The target is a bacterial DUF4842 domain-containing protein, possibly a single domain of it.

Target sequence: MRSFAQIDENNIVVNVAIFEDGLTPVDLGWSGWYETADNIRKNVAGPGSTFVPTADGYPLGLFHEPSPHNGWVLDANYDWQPPADKPYPEGFGEEGGTAWKWDDVMEDWFELTPIPEPE

Starting minibinder: MSRKEEAKIYIYILKNLRKNSSDSIKKKLKKIIDALKDVEKNKDNYEKLKELLEEFKDTYYKRADPKVKKSFLDLIDDIEKLIERFEKIITIR

Backbone model:
């Protein structure tokens, strides 16, 4: 089975469909559908993804997600990053660290506090 | 950031939150973490993850001061939005 993303006139994904084996959009006479998978067009697309028709290293184009958080920026590789003045906290992604989460209202990192309860 | 990478970030956040949580909260967070890992791998465990998040939200609401409650509910909302992006796929025959 192969997955294809349908884009609108603004290159926004509006549908993702799984086609049974031996069936493609071309077989049905459909235009504006582009294959999407882990190793095709950089990222797996979903509704709301953006299609970039051509990019360095991606002659068939790529998909990228909408911004996950307010204030984040798309880098030159089409990956979302926090703004440069608010980088990932030191040790982010490392085991045993503080639980940091981006706050969309503050547009900054926020420390999550566990709920205590008696044992 | 891909949907898989976003899921891995939420797993990381949940793991670090779990480490400093009480035993009962640790058990609930473990279930959520495992369900989120399964969603990342097979895309068909969305309803289980939604149930776990809703159950945890109910538990958390009863026990948190407003600041802790807000930040945790915002994390849950982010995960629920991620799930919605995995769910919207149709099949063509």
């Amino acid at each position: 089975m192969r997955s294809f993303a349908q884009i609108d006139e603004n290159n926004i994904v509006v549908n993702v469909a799984i086609f049974e084996d031996g069936l493609t959009p071309v077989d049905l006479g459909w235009s504006g559908w582009y294959e999407t998978a882990d190793n095709i067009r950089k990222n797996v697309a979903g509704p709301g993804s953006t299609f970039v028709p051509t990019a360095d290293g991606y002659p068939l184009g790529l998909f990228h997600e909408p911004s996950p958080h307010n204030g984040w920026v798309l880098d030159a590789n089409y990956d979302w990053q926090p703004p440069a003045d608010k980088p990932y906290p030191e040790g982010f992604g490392e085991e045993g660290g503080t639980a940091w989460k981006w706050d969309d209202v503050m547009e900054d990192w926020f420390e999550l506090t566990p709920i205590p309860e008696p044992e | 950031m891909s949907r898989k990478e976003e899921a891995k970030i939420y797993i990381y956040i949940l793991k670090n939150l779990r480490k400093n949580s009480s035993d009962s909260i640790k058990k609930k967070l473990k279930k959520i973490i495992d369900a989120l890992k399964d969603v990342e791998k097979n895309k068909d465990n969305y309803e289980k993850l939604k149930e776990l998040l809703e159950e945890f939200k109910d538990t958390y609401y009863k026990r948190a001061d407003p600041k802790v409650k807000k930040s945790f509910l915002d994390l849950i909302d982010d995960i629920e939005k991620l799930i919605e992006r995995f769910e919207k796929i149709i099949t063509i025959r």

All structures and changes in binding described here are computed predictions, not laboratory measurements.

Problem: What does Thr91Val do in the binder's strand?

Solution: Predicted binding is essentially unchanged, and the edit is not kept. Threonine and the similarly shaped valine both only graze target Ile18, so the hydroxyl seems to matter little.

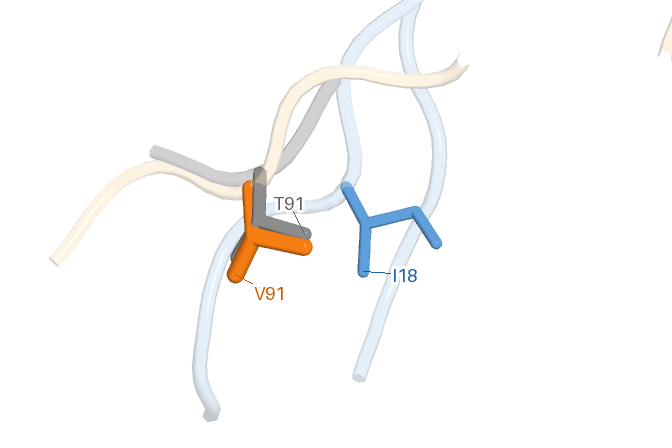
Thr91Val beside target Ile18, with the old side chain gray, the new one orange and the target blue. Each close-up shows one of several predicted models, with close polar atoms joined by dashes; the description keeps to bonds found in a majority of the models.

Problem: How does Arg63Tyr + Ser71Val, in a binder loop and helix 4, compare with the start?

Solution: This mutant is predicted to bind more tightly and becomes the best design so far. Arg63 hardly reached target Glu117, whereas the tyrosine rests against target Pro116 and Pro118. Val71 keeps serine's contact with target Phe110 and adds Lys101 and Leu112. Both edits plausibly bury more nonpolar surface, though their contributions cannot be separated.

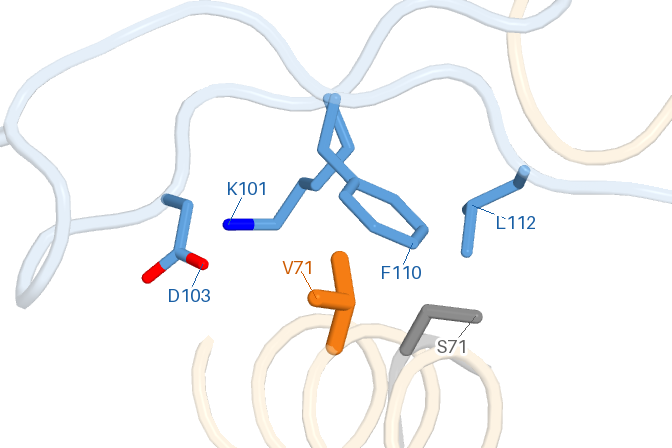
Ser71Val among target Lys101, Asp103, Phe110 and Leu112.

Problem: What follows from Tyr12Asn + Asn16His + Ser21Trp, in and just after binder helix 1?

Solution: Predicted binding is greatly reduced, and the edits are dropped. Tyr12 had hydrogen-bonded to the target backbone at Thr98 and Trp100, and Asn16 at Glu94, Gly96 and Gly97, while Ser21 only brushed target Ile115. Disrupting those bonds may be the cause, but the mutant cannot be placed reliably on the target, so its contacts are unknown.

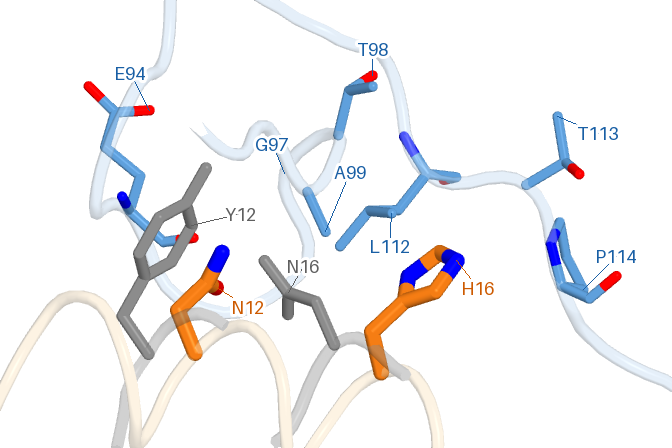
Asn16His and Tyr12Asn, with target residues including Glu94, Gly97, Thr98 and Ala99.

Problem: How does the binder respond to Ile25Met + Ile90Met, in helix 2 and the strand?

Solution: It is predicted to bind more weakly, so both isoleucines stay. Position 25 gives up target Ile115 and Pro118 for a glancing contact with Glu117. Position 90 keeps its backbone hydrogen bonds to target Val16 and Ile18 but loses Ala17. Branched isoleucine may fit these surfaces better than flexible methionine.

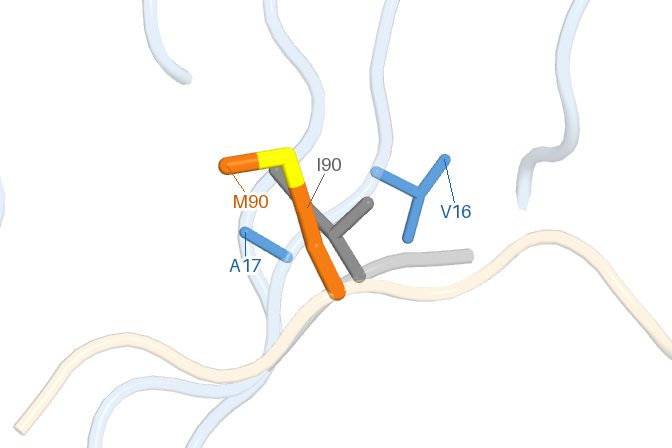
Ile90Met next to target Val16 and Ala17.

Problem: What is the effect of Asp78His in binder helix 4?

Solution: The predicted effect is negative, and aspartate is retained. Asp78 forms a salt bridge with target Lys101, while histidine finds no lasting partner. Losing the negative charge opposite that lysine is the likely cost.

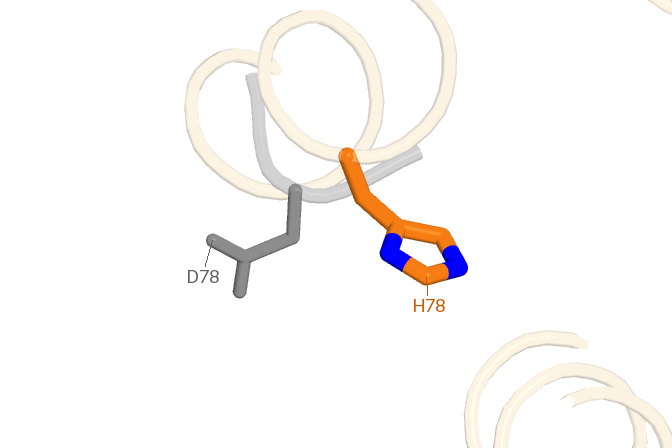
Asp78His, with the old binder laid onto the new pose and no target residue near enough to draw.

Problem: What happens when Lys67Glu reverses a charge in binder helix 4?

Solution: Predicted binding stays about level, and Lys67 remains. Either side chain lies against target Phe110, suggesting that this contact uses the carbon stem more than the charged tip.

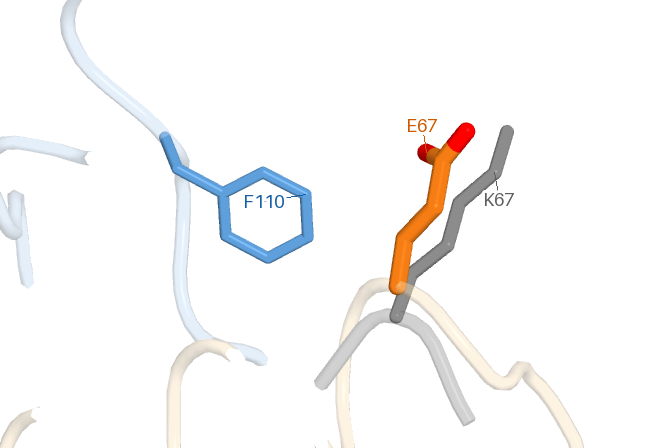
Lys67Glu alongside target Phe110.

Problem: How does Val68Gln, also in binder helix 4, fare?

Solution: Predicted binding is improved, making this the best design so far. Valine touched only target Phe110. Glutamine also reaches target Leu112 and Thr113, and hydrogen-bonds to the backbone of Glu111 and Thr113 and to the Thr113 side chain. Its length and amide tip probably let it satisfy polar groups that valine cannot. Nearby, binder Tyr63 gains its own hydrogen bond to the target's Thr113 backbone.

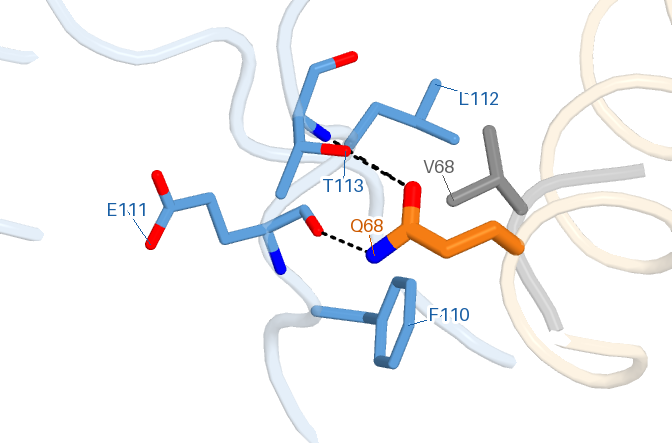
Val68Gln with target Phe110, Glu111, Leu112 and Thr113.

Problem: What comes of Thr59Val + Asp78Glu, in binder helices 3 and 4?

Solution: The predicted effect is neutral, and neither edit is adopted. Position 59 still touches target Ile115. Glu78 preserves the salt bridge to target Lys101, though it lies near the like-charged Asp104. Together with Asp78His, this suggests that charge matters more than length here.

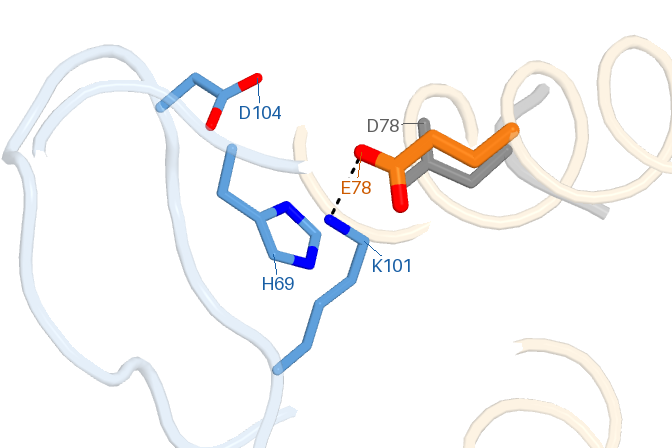
Asp78Glu near target His69, Lys101 and Asp104.

Problem: Where does Glu6Tyr + Lys88Leu, in binder helices 1 and 4, leave the design?

Solution: The mutant is a poorer predicted binder and is set aside. Glu6 only skimmed target Pro68, whereas tyrosine lies against both Pro68 and Glu65. Position 88 moves from target Pro47 to Val16 and Ile18. Meanwhile binder Met1 loses target Pro68 and Trp72, so the new contacts may come at the expense of existing ones.

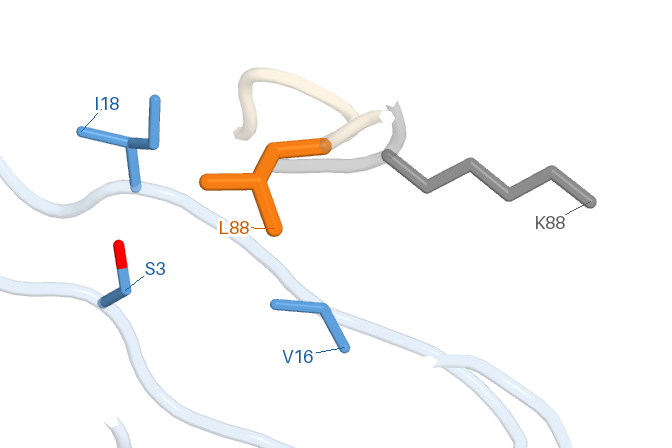
Lys88Leu with target Ser3, Val16 and Ile18, the old binder laid onto the new pose.

Problem: What does Leu75Trp + Lys88Ile do in binder helix 4?

Solution: The mutant is predicted to bind far more weakly and is discarded. Trp75 keeps leucine's contact with target Lys101 and adds Leu112, while position 88 leaves target Pro47 for Ile18. Both mutants with a nonpolar residue at 88 fall behind, but neither isolates that edit, and the contacts do not explain so large a drop.

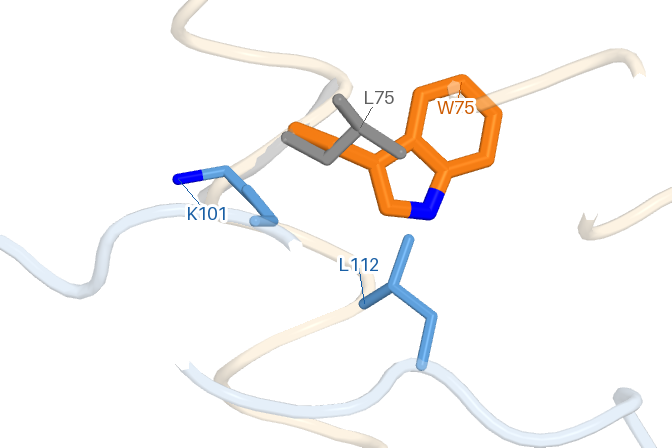
Leu75Trp beside target Lys101 and Leu112.

Problem: How does Met1Ser + Glu6Gln + Ile9Glu, at the binder's N-terminus and in helix 1, perform?

Solution: It is a better predicted binder, and all three edits are carried forward. Met1 lay against target Pro68 and Trp72. Ser1 instead hydrogen-bonds through its backbone to target Asn43 and Asp79, and also bonds to the backbone of Trp80. Position 6 remains peripheral, and position 9 still touches target Phe92. The new polar contacts are a plausible cause, although Met1Ser is not tested alone.

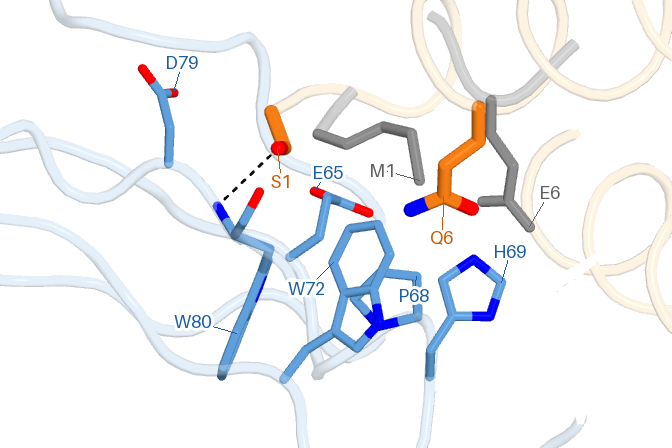
Met1Ser and Glu6Gln, with target residues including Glu65, Pro68, Trp72, Asp79 and Trp80.

Problem: What changes with Arg93His at the binder's C-terminus?

Solution: Predicted binding is about the same, so arginine stays. Its salt bridge with target Glu20 gives way to a hydrogen bond and close contact with the same residue, apparently an even trade.

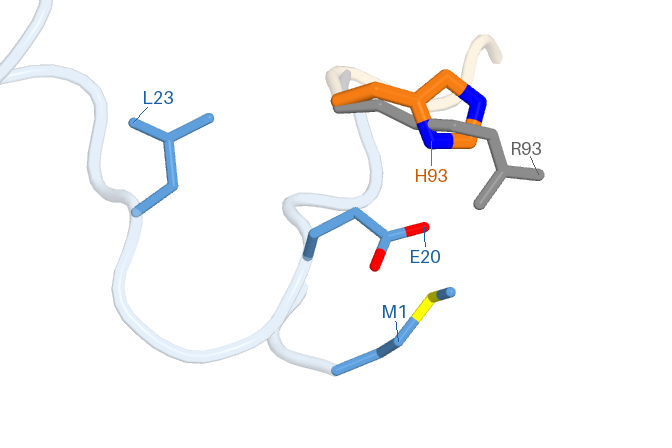
Arg93His near the target's Met1, Glu20 and Leu23.

Problem: What is the result of Phe56Tyr + Tyr63Thr, in binder helix 3 and the following loop?

Solution: Predicted binding is reduced, and the pair is not kept. Either ring at 56 touches target Ile115. Tyr63, however, covered target Leu112, Pro114, Ile115 and Pro116 and hydrogen-bonded to the Thr113 backbone, whereas threonine scarcely reaches the target. The missing ring at 63 seems the likelier cause.

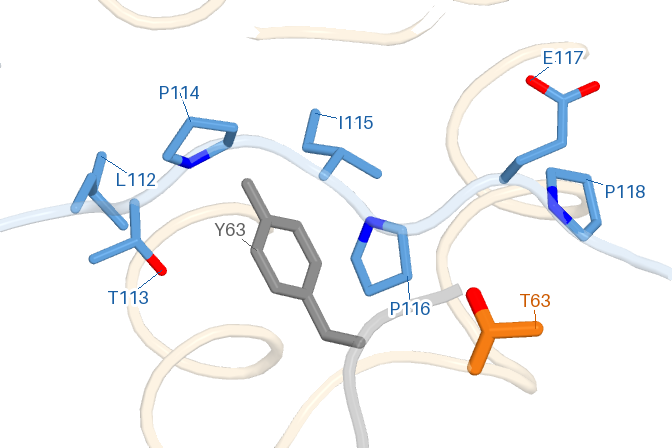
Tyr63Thr along the target stretch from Leu112 to Pro118.

Problem: How does Gln68His + Arg85Gln in binder helix 4 compare with the best design so far?

Solution: Its predicted effect is negative, so Gln68 and Arg85 remain. Histidine keeps a hydrogen bond to the side chain of target Thr113 but loses those to the Glu111 and Thr113 backbone. Arg85 had a salt bridge with target Glu65, a hydrogen bond to the Pro47 backbone and contact with Pro66; glutamine merely brushes Pro47. Either loss could account for the decline.

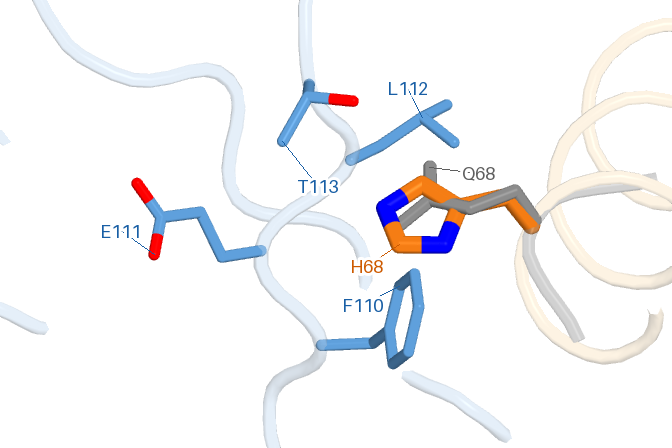
Gln68His facing target Phe110, Glu111, Leu112 and Thr113.

Problem: What happens with Val71Tyr in binder helix 4?

Solution: Predicted binding is sharply reduced, and valine stays. Tyrosine keeps target Phe110 and Leu112 and gains a hydrogen bond to Asp103, but loses Lys101. Elsewhere, binder Leu17 and Thr59 lose hold of target Ile115. The ring is probably too bulky for this site and shifts the surrounding interface.

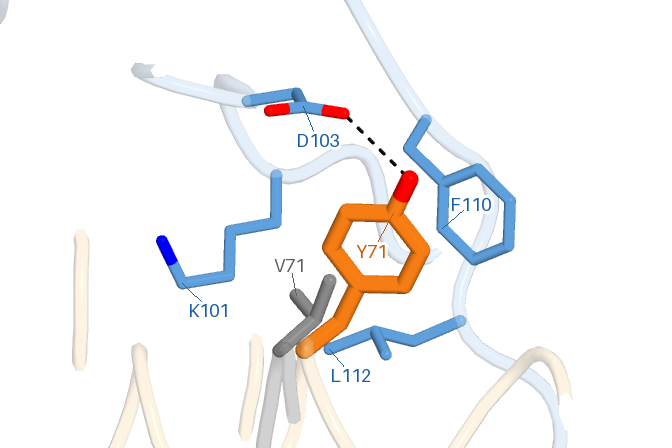
Val71Tyr amid target Lys101, Asp103, Phe110 and Leu112.

Problem: What does Arg3Met + Lys70Arg do in binder helices 1 and 4?

Solution: The predicted effect is positive, and this becomes the best design so far. Met3 rests on target Gly46, giving up arginine's contact with Glu65 and its hydrogen bonds to the Val44 and Ala45 backbone. Arg70 retains lysine's salt bridge to target Asp103 and adds Val105, while binder Lys67 gains target Met106. The added packing may outweigh the lost bonds, but the contacts do not settle why.

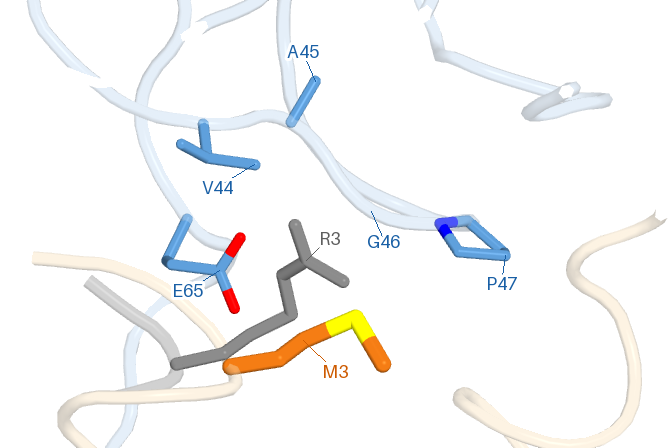
Arg3Met beside target Val44, Ala45, Gly46, Pro47 and Glu65.

Problem: How does Ile13Tyr + Asp74Glu, in binder helices 1 and 4, turn out?

Solution: This is a much poorer predicted binder and is dropped. Tyr13 keeps isoleucine's contact with target Lys101 and adds Phe92, which binder Glu9 and Tyr12 lose. Tyr12 also loses its hydrogen bond to target Trp100. Like aspartate, Glu74 sits near target Asp103; it gains a salt bridge to Lys101 and a bond to the Asp104 backbone, but approaches that residue's negative charge too. Crowding, repulsion or both may be responsible.

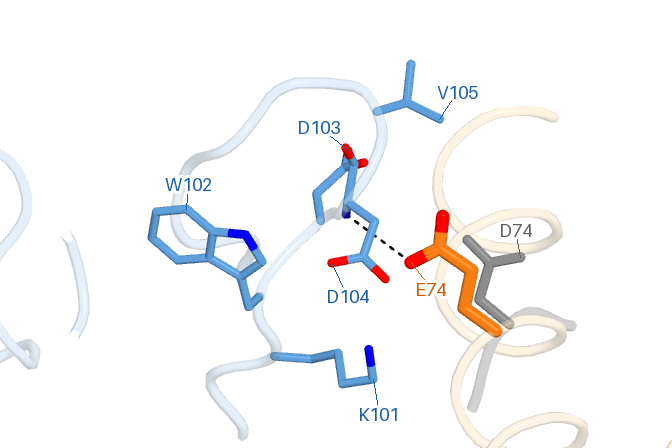
Asp74Glu along the target stretch from Lys101 to Val105.

Problem: What is the effect of Lys4Tyr + Asp23Glu, in binder helices 1 and 2?

Solution: Predicted binding is effectively unchanged, and the edits are not kept. Neither original residue has a stable target contact. Tyr4 reaches target Val44, apparently to little net benefit, and Glu23 still has no partner.

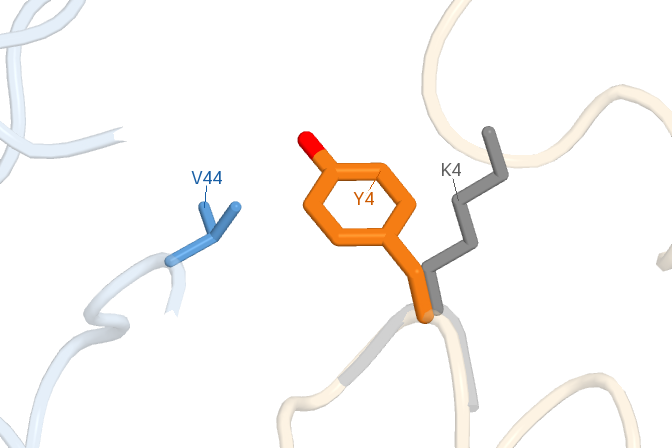
Lys4Tyr next to target Val44.

The best design overall carries Met1Ser + Arg3Met + Glu6Gln + Ile9Glu + Arg63Tyr + Val68Gln + Lys70Arg + Ser71Val. It is predicted to bind far more tightly than the start, with a confidently modelled interface.

Final sequence: SSMKEQAKEYIYILKNLRKNSSDSIKKKLKKIIDALKDVEKNKDNYEKLKELLEEFKDTYYKYADPKQKRVFLDLIDDIEKLIERFEKIITIR

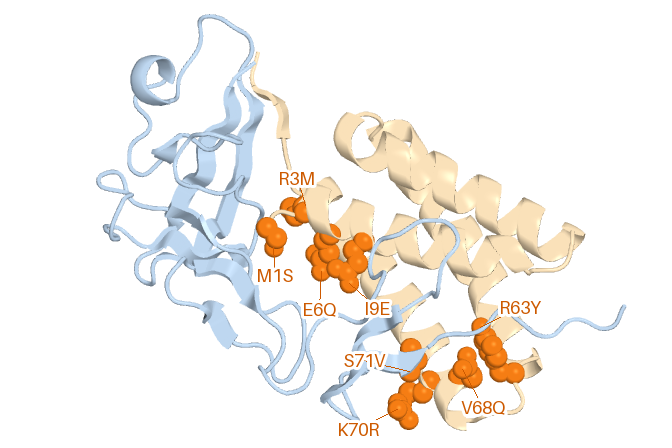
The whole final complex, with the target pale blue, the binder pale orange and side chains that differ from the start as orange spheres.

The predictions favor a binder that combines close packing with hydrogen bonds to the target's backbone. Along target Phe110 to Pro116, that means tyrosine at binder position 63, glutamine at 68 and a compact nonpolar residue such as valine at 71. They also favor matched charges: an acid at binder 78 for target Lys101, and arginines at binder 70 and 85 for target Asp103 and Glu65. Binder Tyr12 and Asn16 hold the target loop around Gly96, while the strand bearing Ile90 and Ile92 pairs with target Val16 to Glu20. Binder Ser1 and Met3 are favored too, though, like several of these choices, only tested alongside other edits.

Binder positions 67, 91 and 93 tolerate the substitutions tried. The predictions argue against a large ring at 71 or losing the acid at 78 and, less certainly, against rings at 13 and 75, a small residue at 63, nonpolar residues at 88 and replacing Tyr12 and Asn16. Above all, they discourage extra bulk that gains a local contact while displacing established ones.